A proline-rich strand of loop is an awkward thing to hold. Proline has no backbone NH to donate to a hydrogen bond, so a partner must work mostly with small nonpolar rings and carbonyl oxygens. The target here, a thioesterase domain-containing protein from Rhodobacterales, presents such a stretch at its N-terminus, beside a patch of hydrophobic beta sheet bordered by charged residues.

The target sequence: MTAPPPPIVPHVQDSFVRQSMMRTIEATLLAAADGICVIRAPIGPGMRQQHGAGHAGLAFTLGDTAAGYAALSLLPPEREVMTAEIKINLLAPAIGDWLEARGEVIRAGRRLIVIRADVWALNGDQRKGIALMQGTMIPVDPA

The starting design, a 64-residue minibinder: MSASDRRAYVRLRRLARQLKDQGMSNRDILRAWAEYFAPSFPDNPARAREILEDVLRELDEEDA

Structure prediction before any mutation:
Amino acid sequence: MTAPPPPIVPHVQDSFVRQSMMRTIEATLLAAADGICVIRAPIGPGMRQQHGAGHAGLAFTLGDTAAGYAALSLLPPEREVMTAEIKINLLAPAIGDWLEARGEVIRAGRRLIVIRADVWALNGDQRKGIALMQGTMIPVDPA
Amino acid sequence: MSASDRRAYVRLRRLARQLKDQGMSNRDILRAWAEYFAPSFPDNPARAREILEDVLRELDEEDA
């Protein structure tokens, strides 16, 4: 019942709980520190495309969020990030019960943070890569 | 220590400090590292783990 605290820096956790999209897709934040973020969500009944696989939009949402929080994890708590651009390549159908995304900072500059994300479909013991993402996050100073 | 080891040390010390400050035990930090963060140290994961173990001992001594 009592699990260890997750490896999540506090300002990313705070952002995650304020993002209503994460509640809508029933996402769980598993890690966010050191330029890494891992998020998982069920492929729920409302998250499927017309043939029953997980919708590409769910994969995009998880990957974009994981990439953004990976970048945010390297910034001090008073800063924020915005996605400038992000590309997704859909590599395989999302067959399974869960999607998991891992965001990673590739290069952190003062004005631009280059990130990647990978998305897997989890089907029992099987874990299959279904998407690859790359993009740019913009650090934003507080108002 | 090598330049690669020094870069890993700086990074791992920052990470370990953050996680200890959140109340994670050394055991839990090592487990979380192996599960989520180790893929970011692809060149020599075993060496990076050794450095993290040293860092955790150093932080324990500083906190004592």

All structures and changes in binding described here come from computation, and none has been checked by experiment.

The binder meets the target with its first two helices and the loops that follow them. Each candidate is made from, and compared with, the best design so far, called the reference. Initially that is the starting design.

The first candidate combines Asp28Asn and Phe37Trp in the binder's second helix. Asp28 rests against target Pro4, while Phe37 sits among target Pro7, Ala33 and Ile36. Predicted affinity falls sharply, and no reliable bound arrangement emerges. Tryptophan may be too large for the space around Phe37, though either edit could be responsible.

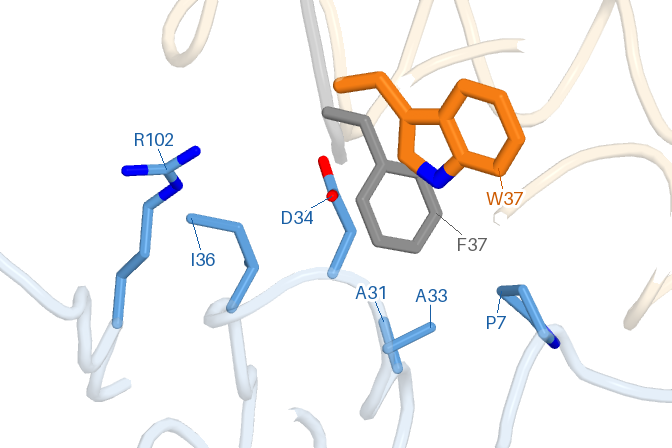
Phe37Trp laid onto the reference pose near target Pro7, Ala33 and Ile36, with the old side chain gray, the new one orange and target residues blue. Dashes in these pictures mark polar contacts in a single prediction; the description keeps to bonds found in a majority of the models.

Next come Met24Trp and Ala32Ile. Binder Met24, in the loop between the helices, touches target Pro5 and Pro7, and binder Ala32, in the second helix, also meets Pro7. The modelled interaction gets weaker. Yet Trp24 spreads along target Pro4 through Pro7 and hydrogen bonds to the Pro5 backbone, and Ile32 still reaches Pro7. Binder Asp28 loses its contact with Pro4, hinting that the added bulk shifts the fit.

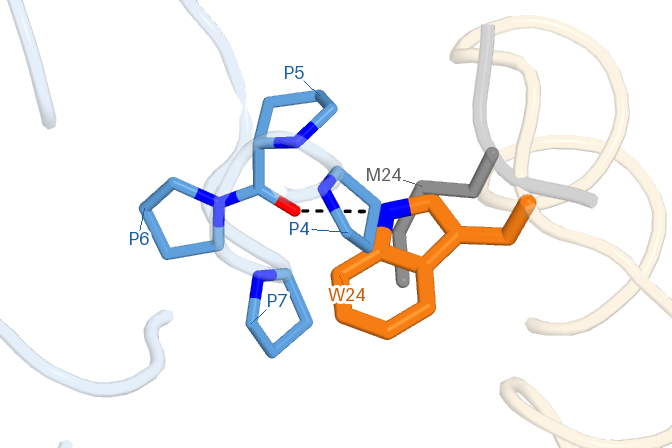
Met24Trp beside target Pro4, Pro5, Pro6 and Pro7.

Gln22Trp replaces a first-helix residue that hydrogen bonds to the backbone of target Ile8. Predicted affinity is about the same, so the reference stays. The indole lies against target Pro7, Ile8, Val9, Pro10 and Ala33, and this nonpolar contact may simply offset the lost hydrogen bond.

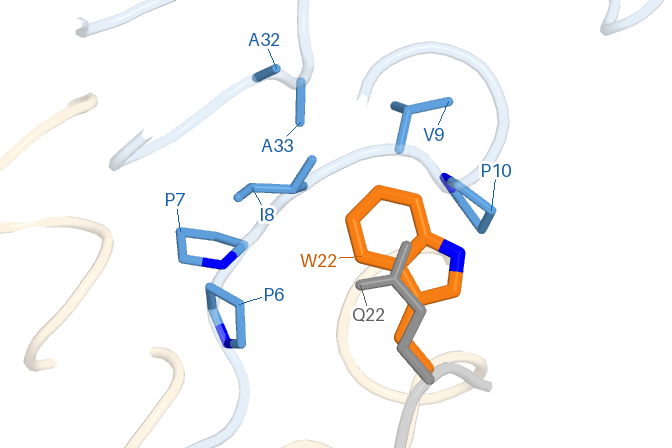
Gln22Trp with target Pro7, Ile8, Val9, Pro10 and Ala33.

Arg31Ile and Phe37Tyr both alter the second helix, where Arg31 grazes target Pro4 and Phe37 occupies the patch formed by target Pro7, Ala33 and Ile36. The pair is predicted to weaken binding. Ile31 makes no lasting contact, while Tyr37 hydrogen bonds to the target backbone at Pro7, Ala32 and Ala33. Elsewhere, binder Gln18 gains backbone hydrogen bonds to target Asp34 and Ser73, and binder Pro39 leaves target Arg102. Extra hydrogen bonds evidently need not add up to a better prediction.

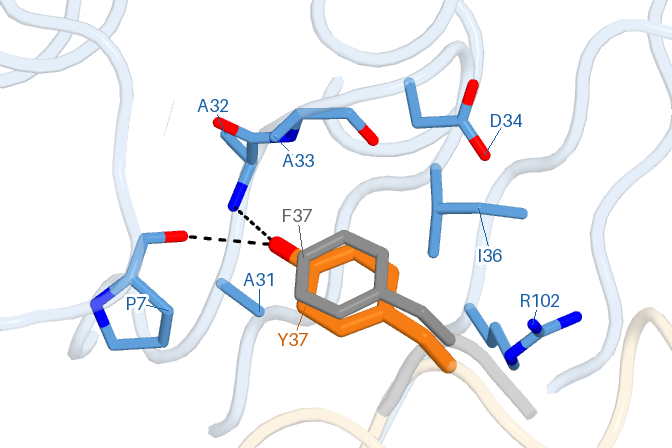
Phe37Tyr among target Pro7, Ala31, Ala32, Ala33 and Ile36.

Another candidate pairs Arg11Phe with Asp28Phe. Arg11, on the first helix, forms a salt bridge with target Asp34, and Asp28 lies against target Pro4. Predicted affinity is much lower, and the binder's placement becomes too uncertain to assign contacts. Phenylalanine cannot form the salt bridge, but that cost cannot be separated here from the change at position 28.

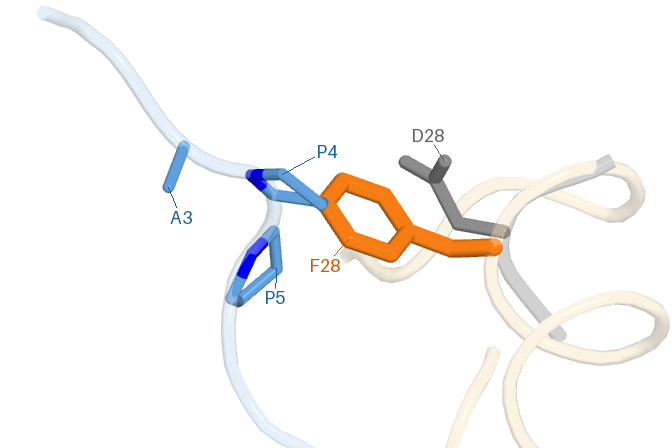
Asp28Phe laid onto the reference pose near target Ala3, Pro4 and Pro5.

Asp28Phe then appears with Pro39Glu, changing both the neighbor of target Pro4 and a binder loop residue that leans on target Arg102. The modelled interaction gets far weaker, with no dependable pose. Glutamate might seem a natural partner for arginine, but any such attraction fails to rescue this combination.

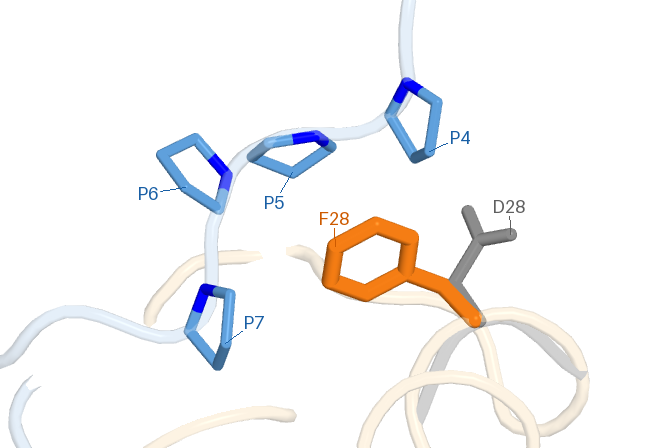
Asp28Phe overlaid on the reference pose alongside target Pro4 through Pro7.

Phe37Ala, alone, shortens the side chain that meets target Pro7, Ala33 and Ile36. It is predicted to be very harmful. No convincing complex remains, which suggests that the ring is an anchor: it spans the target's proline stretch and the neighboring sheet, a gap that a methyl group cannot fill.

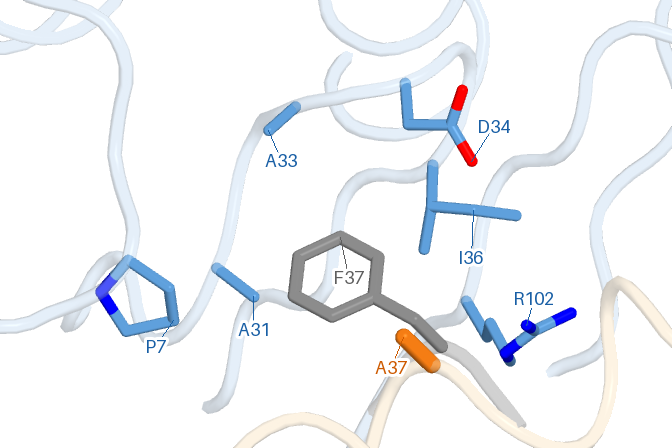
Phe37Ala placed on the reference pose among target Pro7, Ala33 and Ile36.

Leu19Met and Met24Val exchange one nonpolar side chain for another at each position. Leu19, in the first helix, touches target Pro7, and Met24 touches both Pro5 and Pro7. Predicted affinity falls. Met19 keeps its contact, but Val24 reaches only Pro5. Reduced cover over Pro7 is a plausible cause, although the edits are not tested separately.

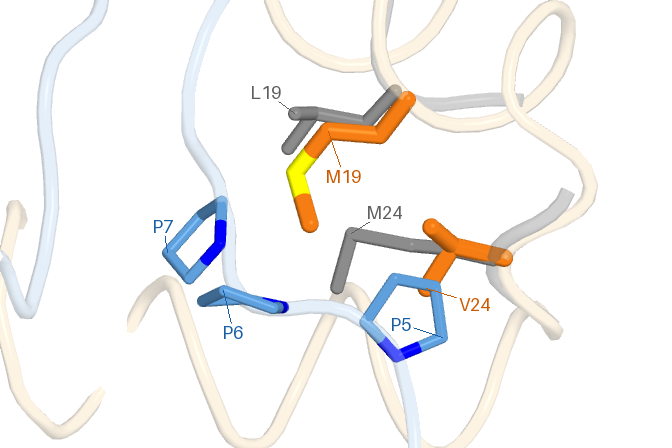
Met24Val and Leu19Met beside target Pro5, Pro6 and Pro7.

Asp28Val puts a branched hydrophobic group in place of the carboxylate next to target Pro4. This is predicted to weaken binding. Val28 still touches Pro4, binder Arg14 settles against target Leu74, and binder Gln18 gains backbone hydrogen bonds to target Asp34 and Ser73. These contacts do not explain the decline.

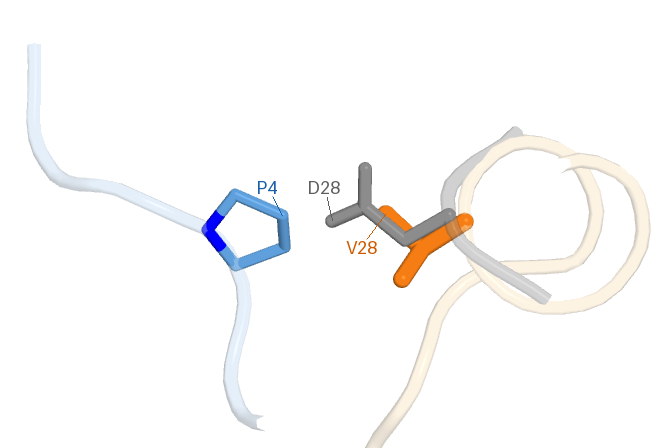
Asp28Val next to target Pro4.

With Gln22Phe, the residue that hydrogen bonds to the target's Ile8 backbone again becomes aromatic. The edit is predicted to be harmless but no help, and it is not kept. Phe22 lies along target Ile8, Val9 and Pro10. As with tryptophan, nonpolar contact seems a roughly even trade for the polar one.

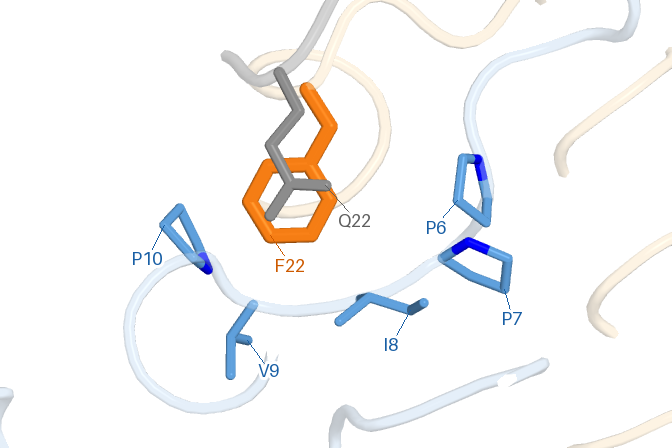
Gln22Phe with target Ile8, Val9 and Pro10.

Arg11Lys and Tyr36Arg arrive together. Arg11 pairs with target Asp34, while Tyr36, in the second helix, contacts target Pro7, Leu30, Ala31 and Val38 and hydrogen bonds through its backbone to target Arg102. Predicted affinity falls steeply, leaving no trustworthy pose. Lysine retains the positive charge, so the likelier culprit is a charged arginine on the hydrophobic patch, though this candidate cannot prove it.

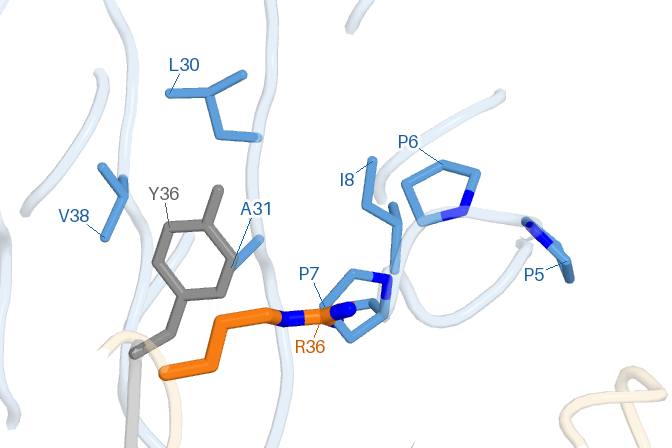
Tyr36Arg laid onto the reference pose near target Pro7, Leu30, Ala31 and Val38.

Phe37Tyr on its own adds just a hydroxyl to the ring seated against target Pro7, Ala33 and Ile36. The modelled interaction gets weaker. Tyr37 again hydrogen bonds to the target backbone at Pro7, Ala32 and Ala33, and its nonpolar contacts are now with target Ala31, Ala33 and Ile36. Burying a hydroxyl means stripping away its water, and the new bonds may not repay that cost.

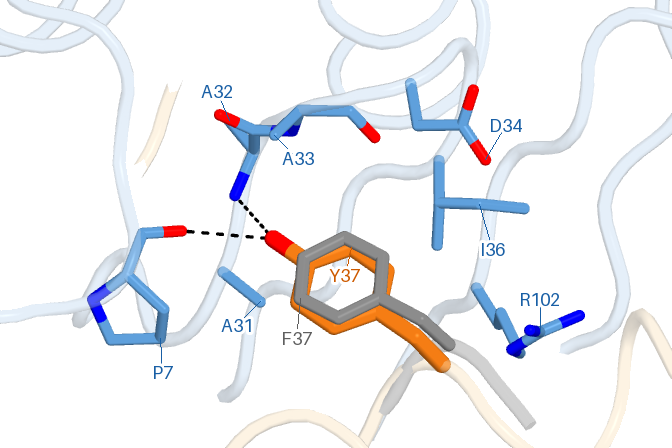
Phe37Tyr surrounded by target Pro7, Ala31, Ala32, Ala33 and Ile36.

Asp28Phe is also tried singly, at the position facing target Pro4. Predicted affinity is far lower. The ring still touches Pro4, so the contacts offer no clear reason; perhaps this spot prefers a small, charged side chain, which would also fit the valine result. This edit could be enough to account for both earlier pairs containing it, leaving the effects of Arg11Phe and Pro39Glu unresolved.

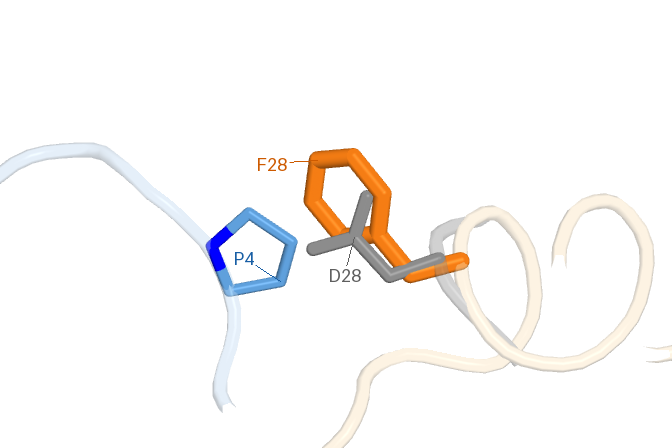
Asp28Phe next to target Pro4.

Leu15Arg introduces a positive charge on the first helix, where leucine rests against target Asp34. It is predicted to weaken binding greatly. Despite the nearby acid, no well-defined complex forms. Leucine may supply a close nonpolar fit, against the target or within the binder, that a long charged side chain cannot reproduce. The starting design is still the reference.

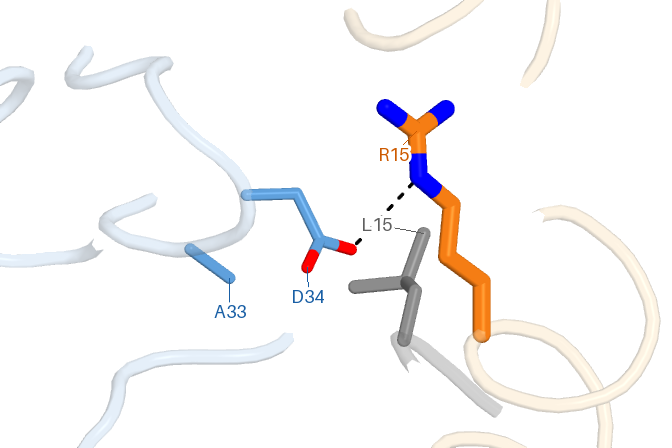
Leu15Arg overlaid on the reference pose by target Ala33 and Asp34.

Met24Phe and Phe41Tyr change two binder loops. Met24 touches target Pro5 and Pro7, while Phe41 only brushes target Asp34. Predicted affinity rises, and both edits enter the reference. Phe24 covers Pro5, Pro6 and Pro7, Tyr41 hydrogen bonds to Asp34, and binder Arg11 gains a bond to the Asp34 backbone. Aromatic faces pair well with proline rings, and a hydroxyl suits a carboxylate, so either edit or both could contribute.

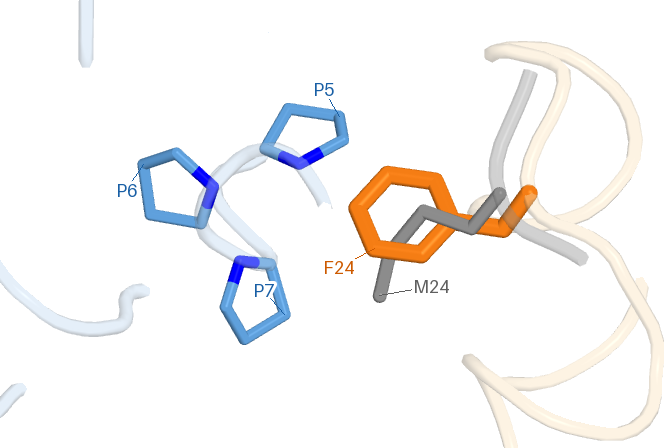
Met24Phe alongside target Pro5, Pro6 and Pro7.

On this new reference, Arg14Lys alters a first-helix residue at the fringe of target Leu74. The edit is predicted to be helpful and is carried forward. Lys14 is just as marginal a contact, and binder Arg11 loses its recent hydrogen bond to the target's Asp34 backbone. Nothing in these contacts accounts for the gain.

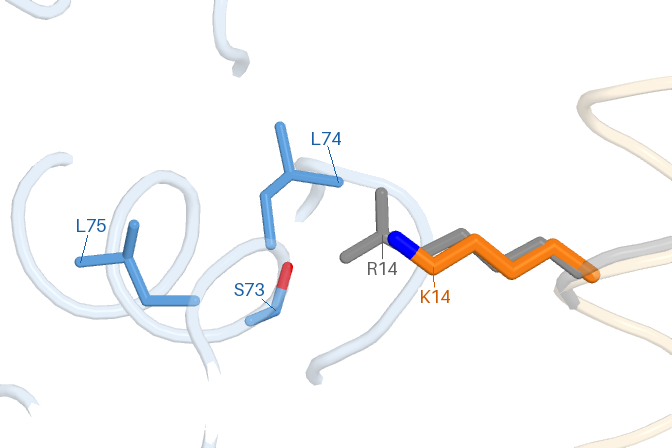
Arg14Lys near target Ser73, Leu74 and Leu75.

Ala32Val enlarges the binder's second-helix alanine that touches target Pro7. The modelled interaction gets stronger, and this candidate becomes the reference. Val32 meets both Pro4 and Pro7, while neighboring binder Arg31 now rests on Pro4 and hydrogen bonds to the backbone of target Thr2. Valine probably fills a small gap between the prolines. The larger isoleucine came only with Met24Trp, so the size limit here is uncertain.

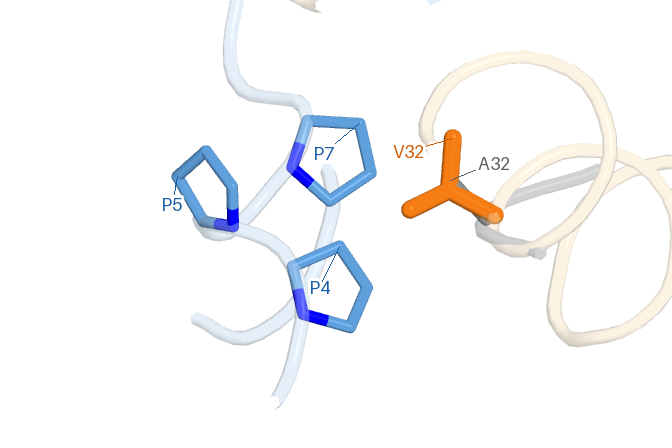
Ala32Val with target Pro4, Pro5 and Pro7.

The best design overall therefore carries Arg14Lys, Met24Phe, Ala32Val and Phe41Tyr, and its predicted affinity is much higher than that of the starting design.

Its sequence: MSASDRRAYVRLRKLARQLKDQGFSNRDILRVWAEYFAPSYPDNPARAREILEDVLRELDEEDA

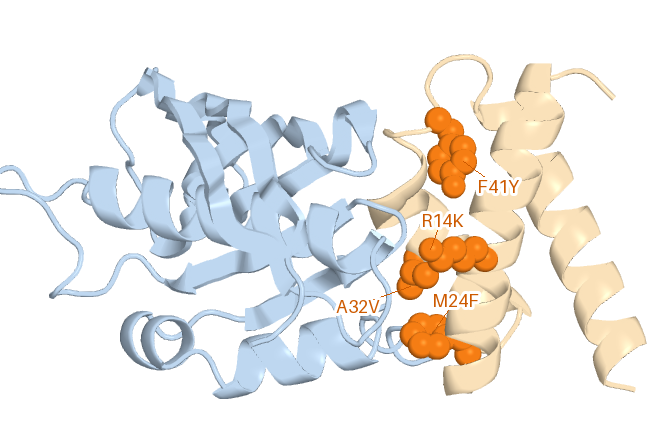
The whole final complex, with the target pale blue, the binder pale orange and the side chains that differ from the start as orange spheres.

The predictions favor a binder that surrounds the target's prolines with closely fitted nonpolar side chains. Target Pro7 is the hub, contacted by binder Leu19, Phe24, Val32, Tyr36 and Phe37. Position 37 does best with phenylalanine, since both removing the ring and adding a hydroxyl lower predicted affinity. Position 32 prefers valine to alanine. Phenylalanine at 24 and tyrosine at 36 also appear well suited, though that evidence comes from paired edits.

Around target Asp34, the favored arrangement is a salt bridge from binder Arg11, a hydrogen bond from Tyr41 and nonpolar contact from Leu15. Toward the edges, binder position 14 prefers lysine to arginine for unclear reasons, and position 22 accepts glutamine or an aromatic ring about equally.

The predictions argue against hydrophobic replacements for binder Asp28, against arginine at 15 and probably at 36, and, more tentatively, against tryptophan at 24 or 37. Added contact alone is a poor guide on this target, which seems to reward side chains whose size and polarity match the space available.